Interviewer: The target is the transcriptional regulator MraZ from Chitinophagaceae, and the binder is an 87-residue minibinder.
Target sequence: MAGFLGEYEATVDAKGRFLLPAGLKKQMPEGTTTLVINRGMDECLWMYLLDDWKKVEDRLREVNPYDSRENRMVRKALIAGAVYVEFDSAGRLNLSKILSEYAGLEKDIVLAGDIDKIEIRDKTKYNKLFESLTPEKLSGMASAILGSGSSTQG
Starting binder sequence: SAIEARLDRFEEAVRRFLQEPGLTRGNRQILRRMLRKVEELRASGLSDSEKRAMASEMEELLMLISAFELLRRTNPAYRARYGGEAQ

Computed backbone of the complex, before any changes:
């Protein structure tokens, strides 16, 4: 299956470096040396393969007449903050202070596969989000989105 | 058209996801409802704007379901809490 899967943990050192979990490294094309890291939508980072970033970048630059101005401005800001990162000799990636502060990363982080990207979050904040992502919440969202106007027994 | 292509891609993603073994019963039901909703949107007289709004909401829900199912299979804490819900 194409795309990144799974959740992994890592530790960021005092210089902002972390070792990419082997499970995620194995899901990358052989010979991958460079990735793109950018701001995510809320207190997270998104990490991409170069080819996947190019596709995302193209989509984010598309003009859609039904998008709000605020949404277009947010998307433009997300593109502007992207950085290329390379593995060092020890297989570590470096997070800039700006990106680490944006995502609120302290020490322990979670890297979660999300198909065309890897999402990076602070472990404490990730655990709080985990507590809110429940079967009940998913069912409630489904009822609001899919069930409005639906009546099976009428 | 652009909205029809978007619905086609969404439907393909949902059908691919339904092939995953071990989805929770609740999430499998939601995915099937998404497929029925796509069929309804295609047959409807709704405007393209209305179809795009619904597609956006369904895409967001699909992303959250995907995240939950991946966490449930691969995250130790999620596996402990929800791993037995695959039936």
């Amino acid at each position: 299956m194409a795309g990144f899967l799974g959740e992994y943990e890592a530790t960021v050192d005092a210089k902002g470096r972390f070792l990419l979990p082997a499970g995620l490294k194995k899901q990358m094309p052989e010979g991958t040396t460079t990735l793109v890291i950018n701001r995510g939508m809320d207190e997270c980072l998104w990490m991409y393969l170069l080819d996947d970033w190019k596709k995302v970048e193209d989509r984010l630059r598309e003009v859609n007449p039904y998008d709000s101005r605020e949404n277009r401005m947010v998307r433009k800001a997300l593109i502007a903050g992207a950085v290329y990162v390379e593995f060092d000799s020890a297989g570590r990636l470096n997070l800039s202070k700006i990106l680490s502060e944006y995502a609120g990363l302290e020490k322990d982080i979670v890297l979660a596969g999300d198909i065309d990207k890897i999402e990076i979050r602070d472990k404490t904040k990730y655990n709080k989000l985990f507590e809110s992502l429940t079967p009940e919440k998913l069912s409630g969202m489904a009822s609001a989105i899919l069930g409005s106007g639906s009546s099976t027994q009428g | 058209s652009a909205i029809e292509a978007r619905l086609d891609r969404f439907e393909e993603a949902v059908r691919r996801f339904l092939q995953e073994p071990g989805l929770t019963r609740g999430n499998r039901q939601i995915l099937r409802r998404m497929l029925r909703k796509v069929e309804e949107l295609r047959a409807s007289g709704l405007s393209d704007s209305e179809k795009r709004a619904m597609a956006s909401e369904m895409e967001e829900l699909l992303m959250l379901i995907s995240a939950f199912e991946l966490l449930r299979r691969t995250n130790p804490a999620y596996r402990a809490r929800y791993g037995g819900e695959a039936q």

Designer: Both the structures and the outcomes here are computed, not measured: each change in binding reflects how a structure prediction model scores that variant's interface.

Interviewer: The first design combines R to I at position 33, on helix 2, with L to Q at 64 and L to E at 70, both on helix 3. The starting design is the incumbent, and its predicted pose is too uncertain to say what the old residues touch. Does this trio make a weaker binder of the target?

Designer: Yes, a weaker binder is predicted, and the incumbent stays. The new pose is just as uncertain, so no contacts explain the drop. Two greasy leucines become polar or charged, which may cost packing, but the edits can't be separated.

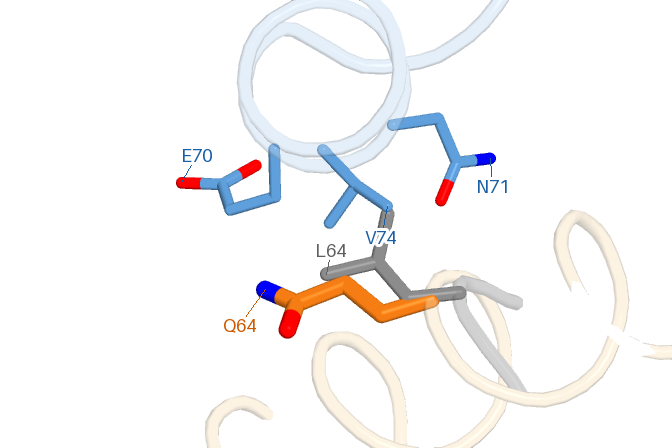
L to Q at position 64, with the old binder laid onto the new pose: old side chain gray, new one orange, and target residues E70, N71 and V74 blue. Each close-up shows one of several predicted models, with close polar atoms joined by dashes; the text goes by what most predictions agree on, which may be fewer bonds.

Interviewer: Next, from the same incumbent, come M to I at 34 on helix 2, and L to Y at 64 and L to P at 70 on helix 3. The old contacts are still unresolved. Is this a better or a worse binder?

Designer: A worse binder, by prediction, so the incumbent stays. The contacts remain unresolved here too. Proline generally disrupts helices, so P70 is a plausible culprit, though the other edits could share the blame.

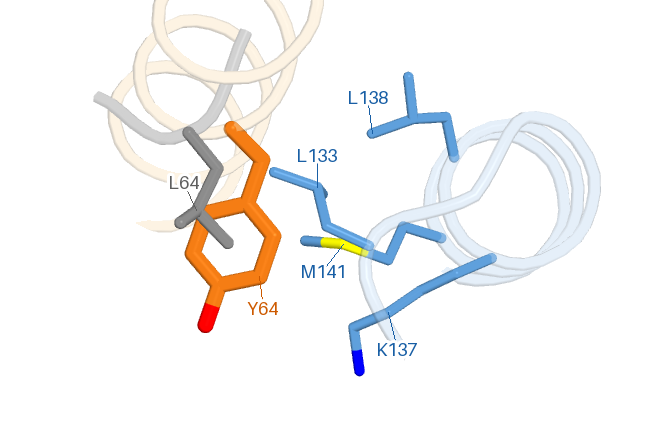
L to Y at position 64, with target residues L133, K137, L138 and M141.

Interviewer: Now a single edit, E to R at position 57 on helix 3, where the old contacts are again unknown. Would it hurt the binder's grip?

Designer: No, predicted binding holds about steady, and the incumbent is kept. This variant's pose is clear enough to show R57 resting against the target's I145, a helix residue. I145 is uncharged, which may be why reversing the charge matters little.

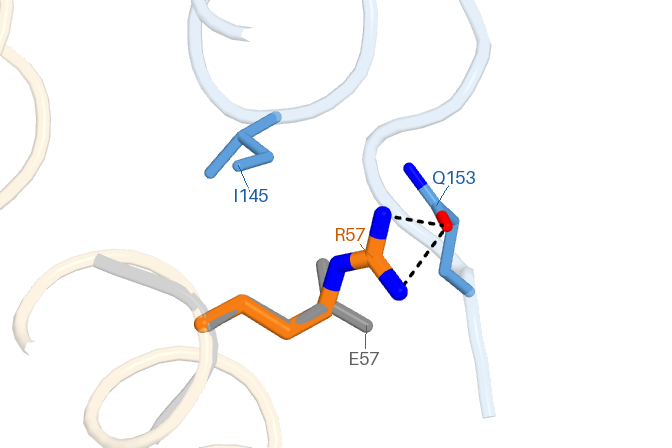
E to R at position 57, with the old binder laid onto the new pose and target residues I145 and Q153 drawn.

Interviewer: Y to W at position 78, on helix 4, is the next edit, with no reliable contacts for Y78. In which direction does it shift affinity?

Designer: Neither; predicted affinity is about unchanged, and the incumbent stays. The pose is uncertain before and after, so contacts offer no explanation. Both side chains are large and aromatic, which may be why the swap is tolerated.

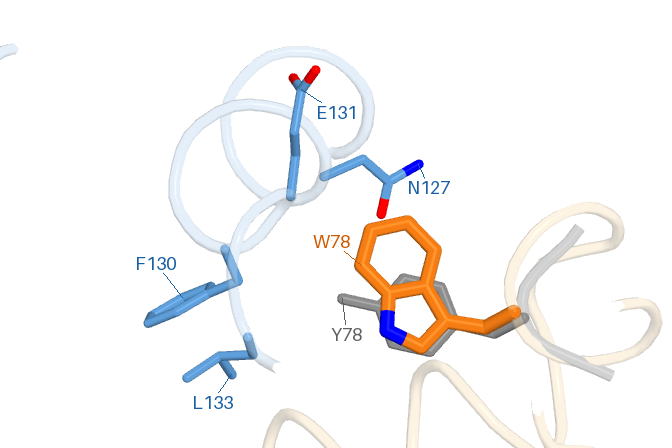
Y to W at position 78, with the old binder laid onto the new pose and target residues N127, F130, E131 and L133 drawn.

Interviewer: Consider M to R at position 63, on helix 3. What M63 touches is unresolved. Does this edit make the binder weaker?

Designer: Not weaker; much stronger, according to the prediction. This design becomes the incumbent. R63 forms a salt bridge with E7 and E119, both on the target's strands. The likely reason is charge: a positive side chain now meets two negative ones, which methionine cannot pair with.

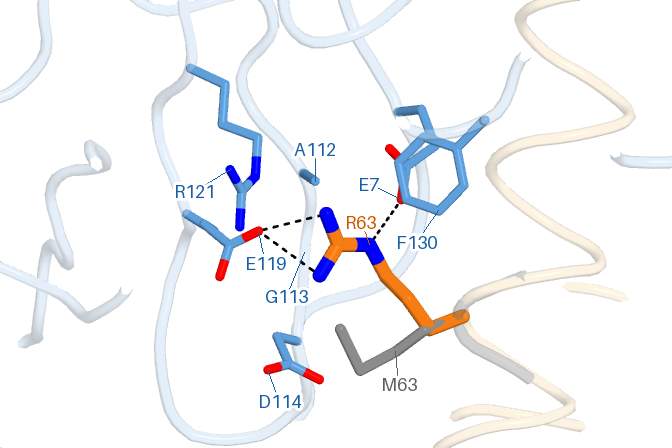
M to R at position 63, with the old binder laid onto the new pose and target residues E7, A112, G113, D114, E119, R121 and F130 drawn.

Interviewer: Building on R63, the next design has R to M at 16 on helix 1, plus E to G at 57 and L to F at 61 on helix 3. In the incumbent, R16 only grazes the target's Q27, E57 rests on I145, and L61 sits against M141, A142 and I145. Better or worse?

Designer: Worse, by prediction, and the incumbent stays. F61 keeps its old neighbors and also reaches L138 and L146, but the binder's I65 loses its hold on L138. M16 touches nothing steadily, and G57 only brushes I145. Glycine has no side chain to offer there, a possible cost, but no edit is isolated.

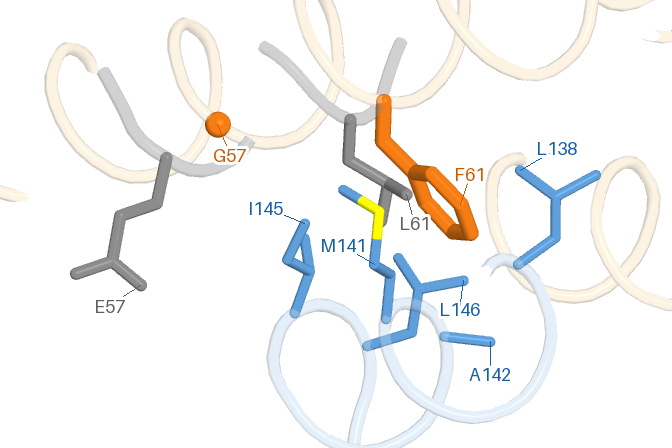
L to F at position 61 and E to G at position 57, with target residues L138, M141, A142, I145 and L146.

Interviewer: Another trio: A to L at 13 on helix 1, with S to R at 66 and L to Q at 71 on helix 3. A13 lightly brushes the target's L5, S66 lies against E7, and L71 packs among Y126, N127 and F130. Would this hurt the grip?

Designer: Yes, the prediction is much weaker binding, so the incumbent stays. R66 hydrogen-bonds to the backbone of G113, and Q71 bonds to N127 while keeping F130. L13 still only brushes L5. Meanwhile R63 loses its salt bridge and L70 loses V110. Losing that charge pairing is a likely cause, though the trio doesn't show which edit triggers it.

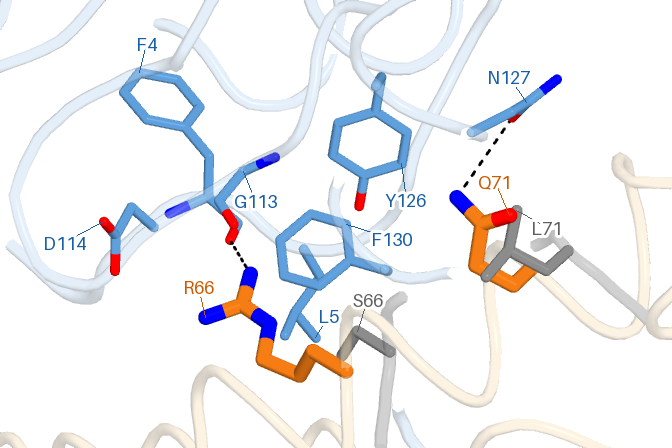
L to Q at position 71 and S to R at position 66, with target residues F4, L5, G113, D114, Y126, N127 and F130.

Interviewer: M to L at position 54 comes next. M54, on helix 3, makes only slight contact with the target's I145. Which way does affinity move?

Designer: Neither way; the predicted affinity is about the same, and the incumbent stays. L54 makes the same slight contact. One greasy side chain replaces another at the edge of the interface, so a small effect is unsurprising.

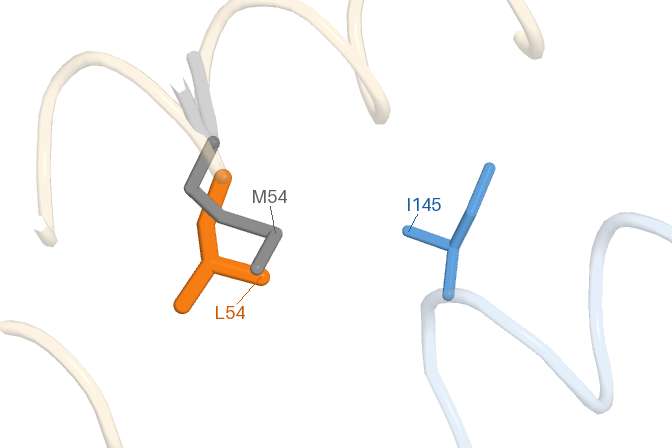
M to L at position 54, with target residue I145.

Interviewer: Then A to M at position 67, in the middle of helix 3, where A67 sits close against the target's E7. Does that weaken the binder?

Designer: Yes, by a large margin in the prediction, and the incumbent stays. M67 reaches Y126 and L129, but the whole pose shifts. R63 loses its salt bridge with E7, S66 also leaves E7, and L70 leaves V110. The likely reason is size: there seems to be little room for a long side chain here.

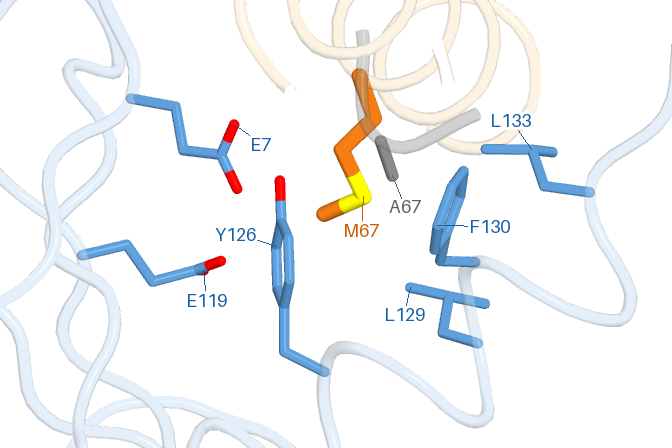
A to M at position 67, with target residues E7, E119, Y126, L129, F130 and L133.

Interviewer: The next design joins E to A at 12 and A to L at 13, on helix 1, with L to Y at 70 on helix 3. E12 has no steady contact, A13 brushes L5, and L70 packs against E7, V110 and Y126. Better or worse?

Designer: Much better, by prediction, and it becomes the incumbent. L13 now packs against G3, F4, L5 and I115, while nearby R9 gains A2, G3 and I115. Y70 keeps its old neighbors, adds E9 and hydrogen-bonds to it. A12 still touches nothing. Tyrosine's mix of aromatic ring and polar group plausibly suits this site, but the gain belongs to the trio.

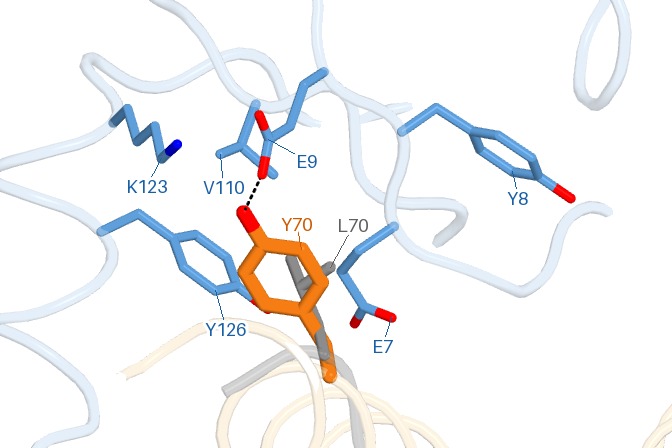
L to Y at position 70, with target residues E7, Y8, E9, V110, K123 and Y126.

Interviewer: From that incumbent, take L to A at 13, R to M at 63 and Y to L at 70. L13 packs on the target's loops, R63 pairs with E7 and E119 and also bonds to Y126, and Y70 holds E9. Would this hurt the grip?

Designer: Yes, predicted binding weakens greatly, and the incumbent stays. The pose becomes too uncertain to read any replacement contacts. The design gives up greasy bulk, a charge and a polar group together, a plausible reason for the collapse, but not one that ranks the three.

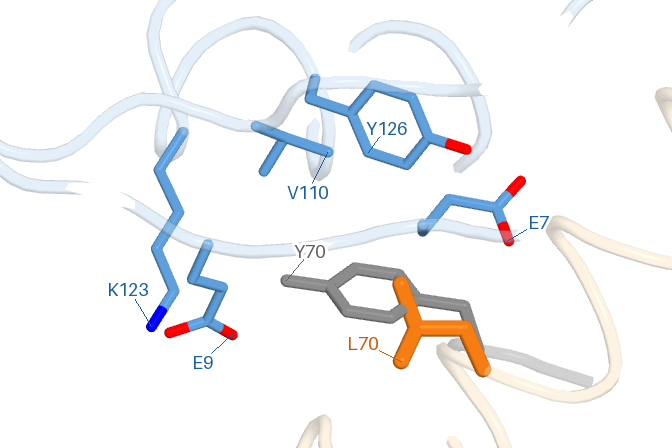
Y to L at position 70, with the variant laid onto the earlier design's pose and target residues E7, E9, V110, K123 and Y126 drawn.

Interviewer: A single edit now: E to T at position 85, near the end of helix 4, where E85 just grazes the target's P135. Which direction?

Designer: Neither; affinity is predicted to stay about level, and the incumbent stays. T85 has no steady contact, and N75 loses its hydrogen bond to N127. E85 had little contact to lose, which probably explains the small effect.

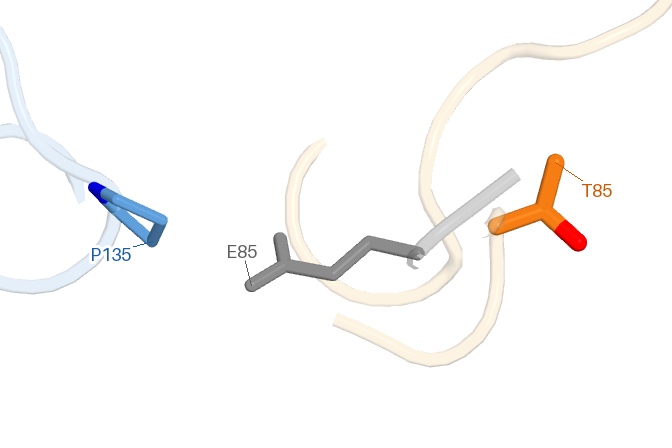
E to T at position 85, with target residue P135.

Interviewer: Next, R to E at 16, R to M at 63 and Y to F at 78. R16 hydrogen-bonds to Q27, R63 has its salt bridge, and Y78 bonds to the backbone of F130, E131 and L133. Is the result a weaker binder?

Designer: Not weaker, just about equivalent in the prediction; the incumbent stays. That is surprising. E16 touches nothing steadily, M63 only skims E7, G113 and D114, and F78 keeps E131 without the hydrogen bonds. L71 gains Y126 and A5 gains M1, but the contacts don't really explain the result.

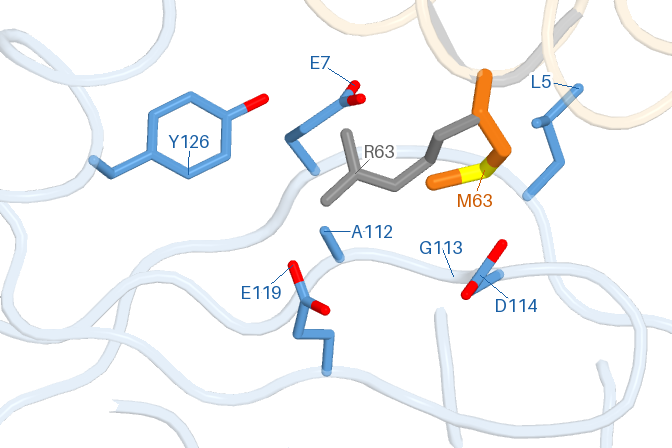
R to M at position 63, with target residues L5, E7, A112, G113, D114, E119 and Y126.

Interviewer: Another trio changes R to Q at 16, M to I at 58 and R to W at 63. R16 and R63 have the contacts just described, and M58, on helix 3, packs against L146. Better or worse?

Designer: Worse, by prediction, and the incumbent stays. W63 sits against D114 and F130, I58 moves to I145, and Q16 loses Q27. R9 gains a salt bridge with D52, without rescuing the design. Lost charge at 63 can't be the whole story, since M63 held level in a different trio; tryptophan's bulk may add to the problem.

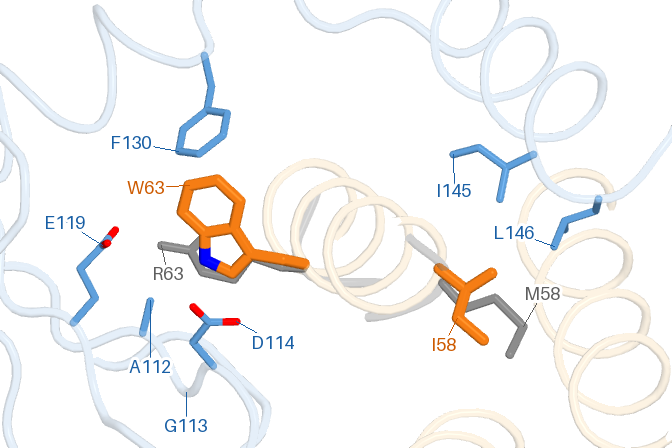
R to W at position 63 and M to I at position 58, with target residues A112, G113, D114, E119, F130, I145 and L146.

Interviewer: Y to L at position 78 removes the side chain that bonds to the target's backbone at F130, E131 and L133. Does that hurt the grip?

Designer: No, binding is predicted to hold about steady, and the incumbent stays. L78 still packs against E131, and L71 gains Y126, though Y70 loses V110 and N75 loses N127. The remaining greasy contact may be enough here.

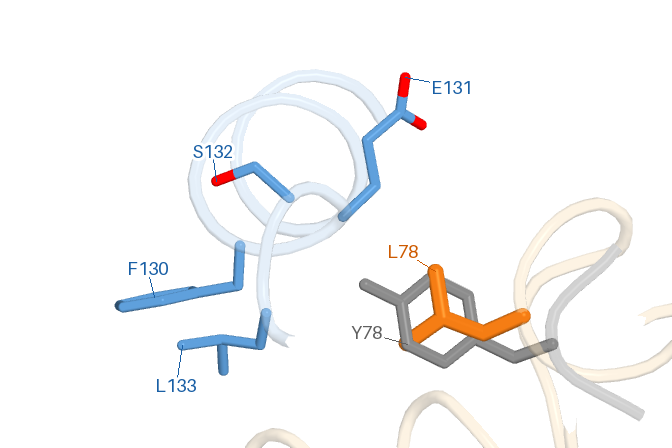
Y to L at position 78, with target residues F130, E131, S132 and L133.

Interviewer: Now E to V at 57, E to D at 59 and Y to L at 70, all on helix 3. E57 rests on I145, E59 on I115, and Y70 on E7, E9, V110 and Y126. Which way does affinity go?

Designer: Sharply downward, by prediction, and the incumbent stays. V57 keeps I145 and D59 barely reaches I115. L70 keeps E7, V110 and Y126 but loses E9, while R9 drops M1 and G3. Leucine cannot replace tyrosine's hydrogen bond, a likely contributor, though the edits came together.

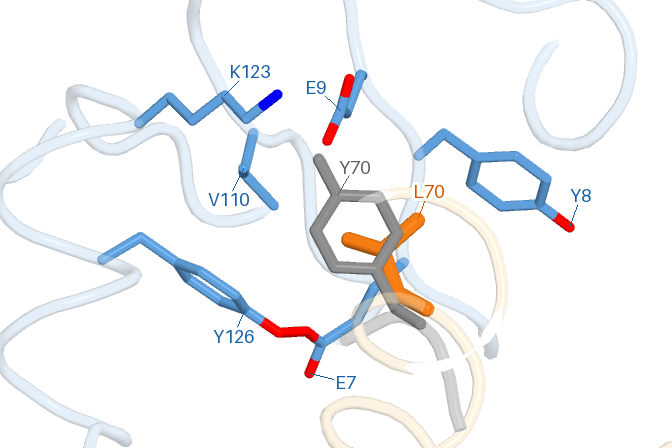
Y to L at position 70, with target residues E7, Y8, E9, V110, K123 and Y126.

Interviewer: Which design finishes as the overall best?

Designer: The one with A12, L13, R63 and Y70, predicted to bind far better than the starting design.
Final binder sequence: SAIEARLDRFEALVRRFLQEPGLTRGNRQILRRMLRKVEELRASGLSDSEKRAMASEMEELLRLISAFEYLRRTNPAYRARYGGEAQ

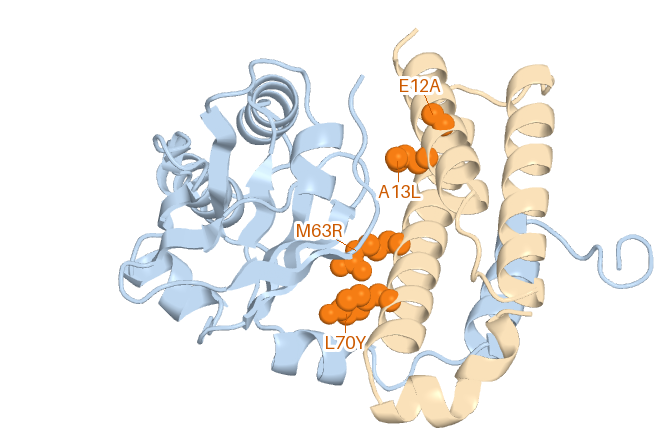
The whole final complex, with the target pale blue, the binder pale orange, and the side chains that differ from the start shown as orange spheres.

Interviewer: So what does this target want from a binder?

Designer: The predictions favor helix 3 as the core of the interface. Its greasy residues, L61, L64, I65 and F68, cover the target's L133, L138, M141, A142 and I145. Q or Y at 64 and F at 61 appear only in losing combinations, so keeping the originals is the safer choice.

Beside that patch, the target's E7 and E119 favor a positive charge at 63. Arginine brings a large predicted gain on its own, yet M63 holds level in one later trio, so its value depends on the surrounding design. Position 70 favors tyrosine, which packs on V110 and Y126 and bonds to E9; both returns to leucine come with steep predicted losses, though always alongside other edits. Position 13 favors leucine against L5 and I115, with the same caution.

Position 67 should stay small: methionine alone is predicted to be very costly. Positions 54, 78 and 85 look forgiving, as does 57 for arginine, though G57 and V57 appear in losing groups. Position 16 remains unsettled.

What to avoid, then, is bulk at 67, and probably proline or a negative charge at 70. It also pays not to judge by new contacts alone: several designs gain some and are still predicted to bind worse.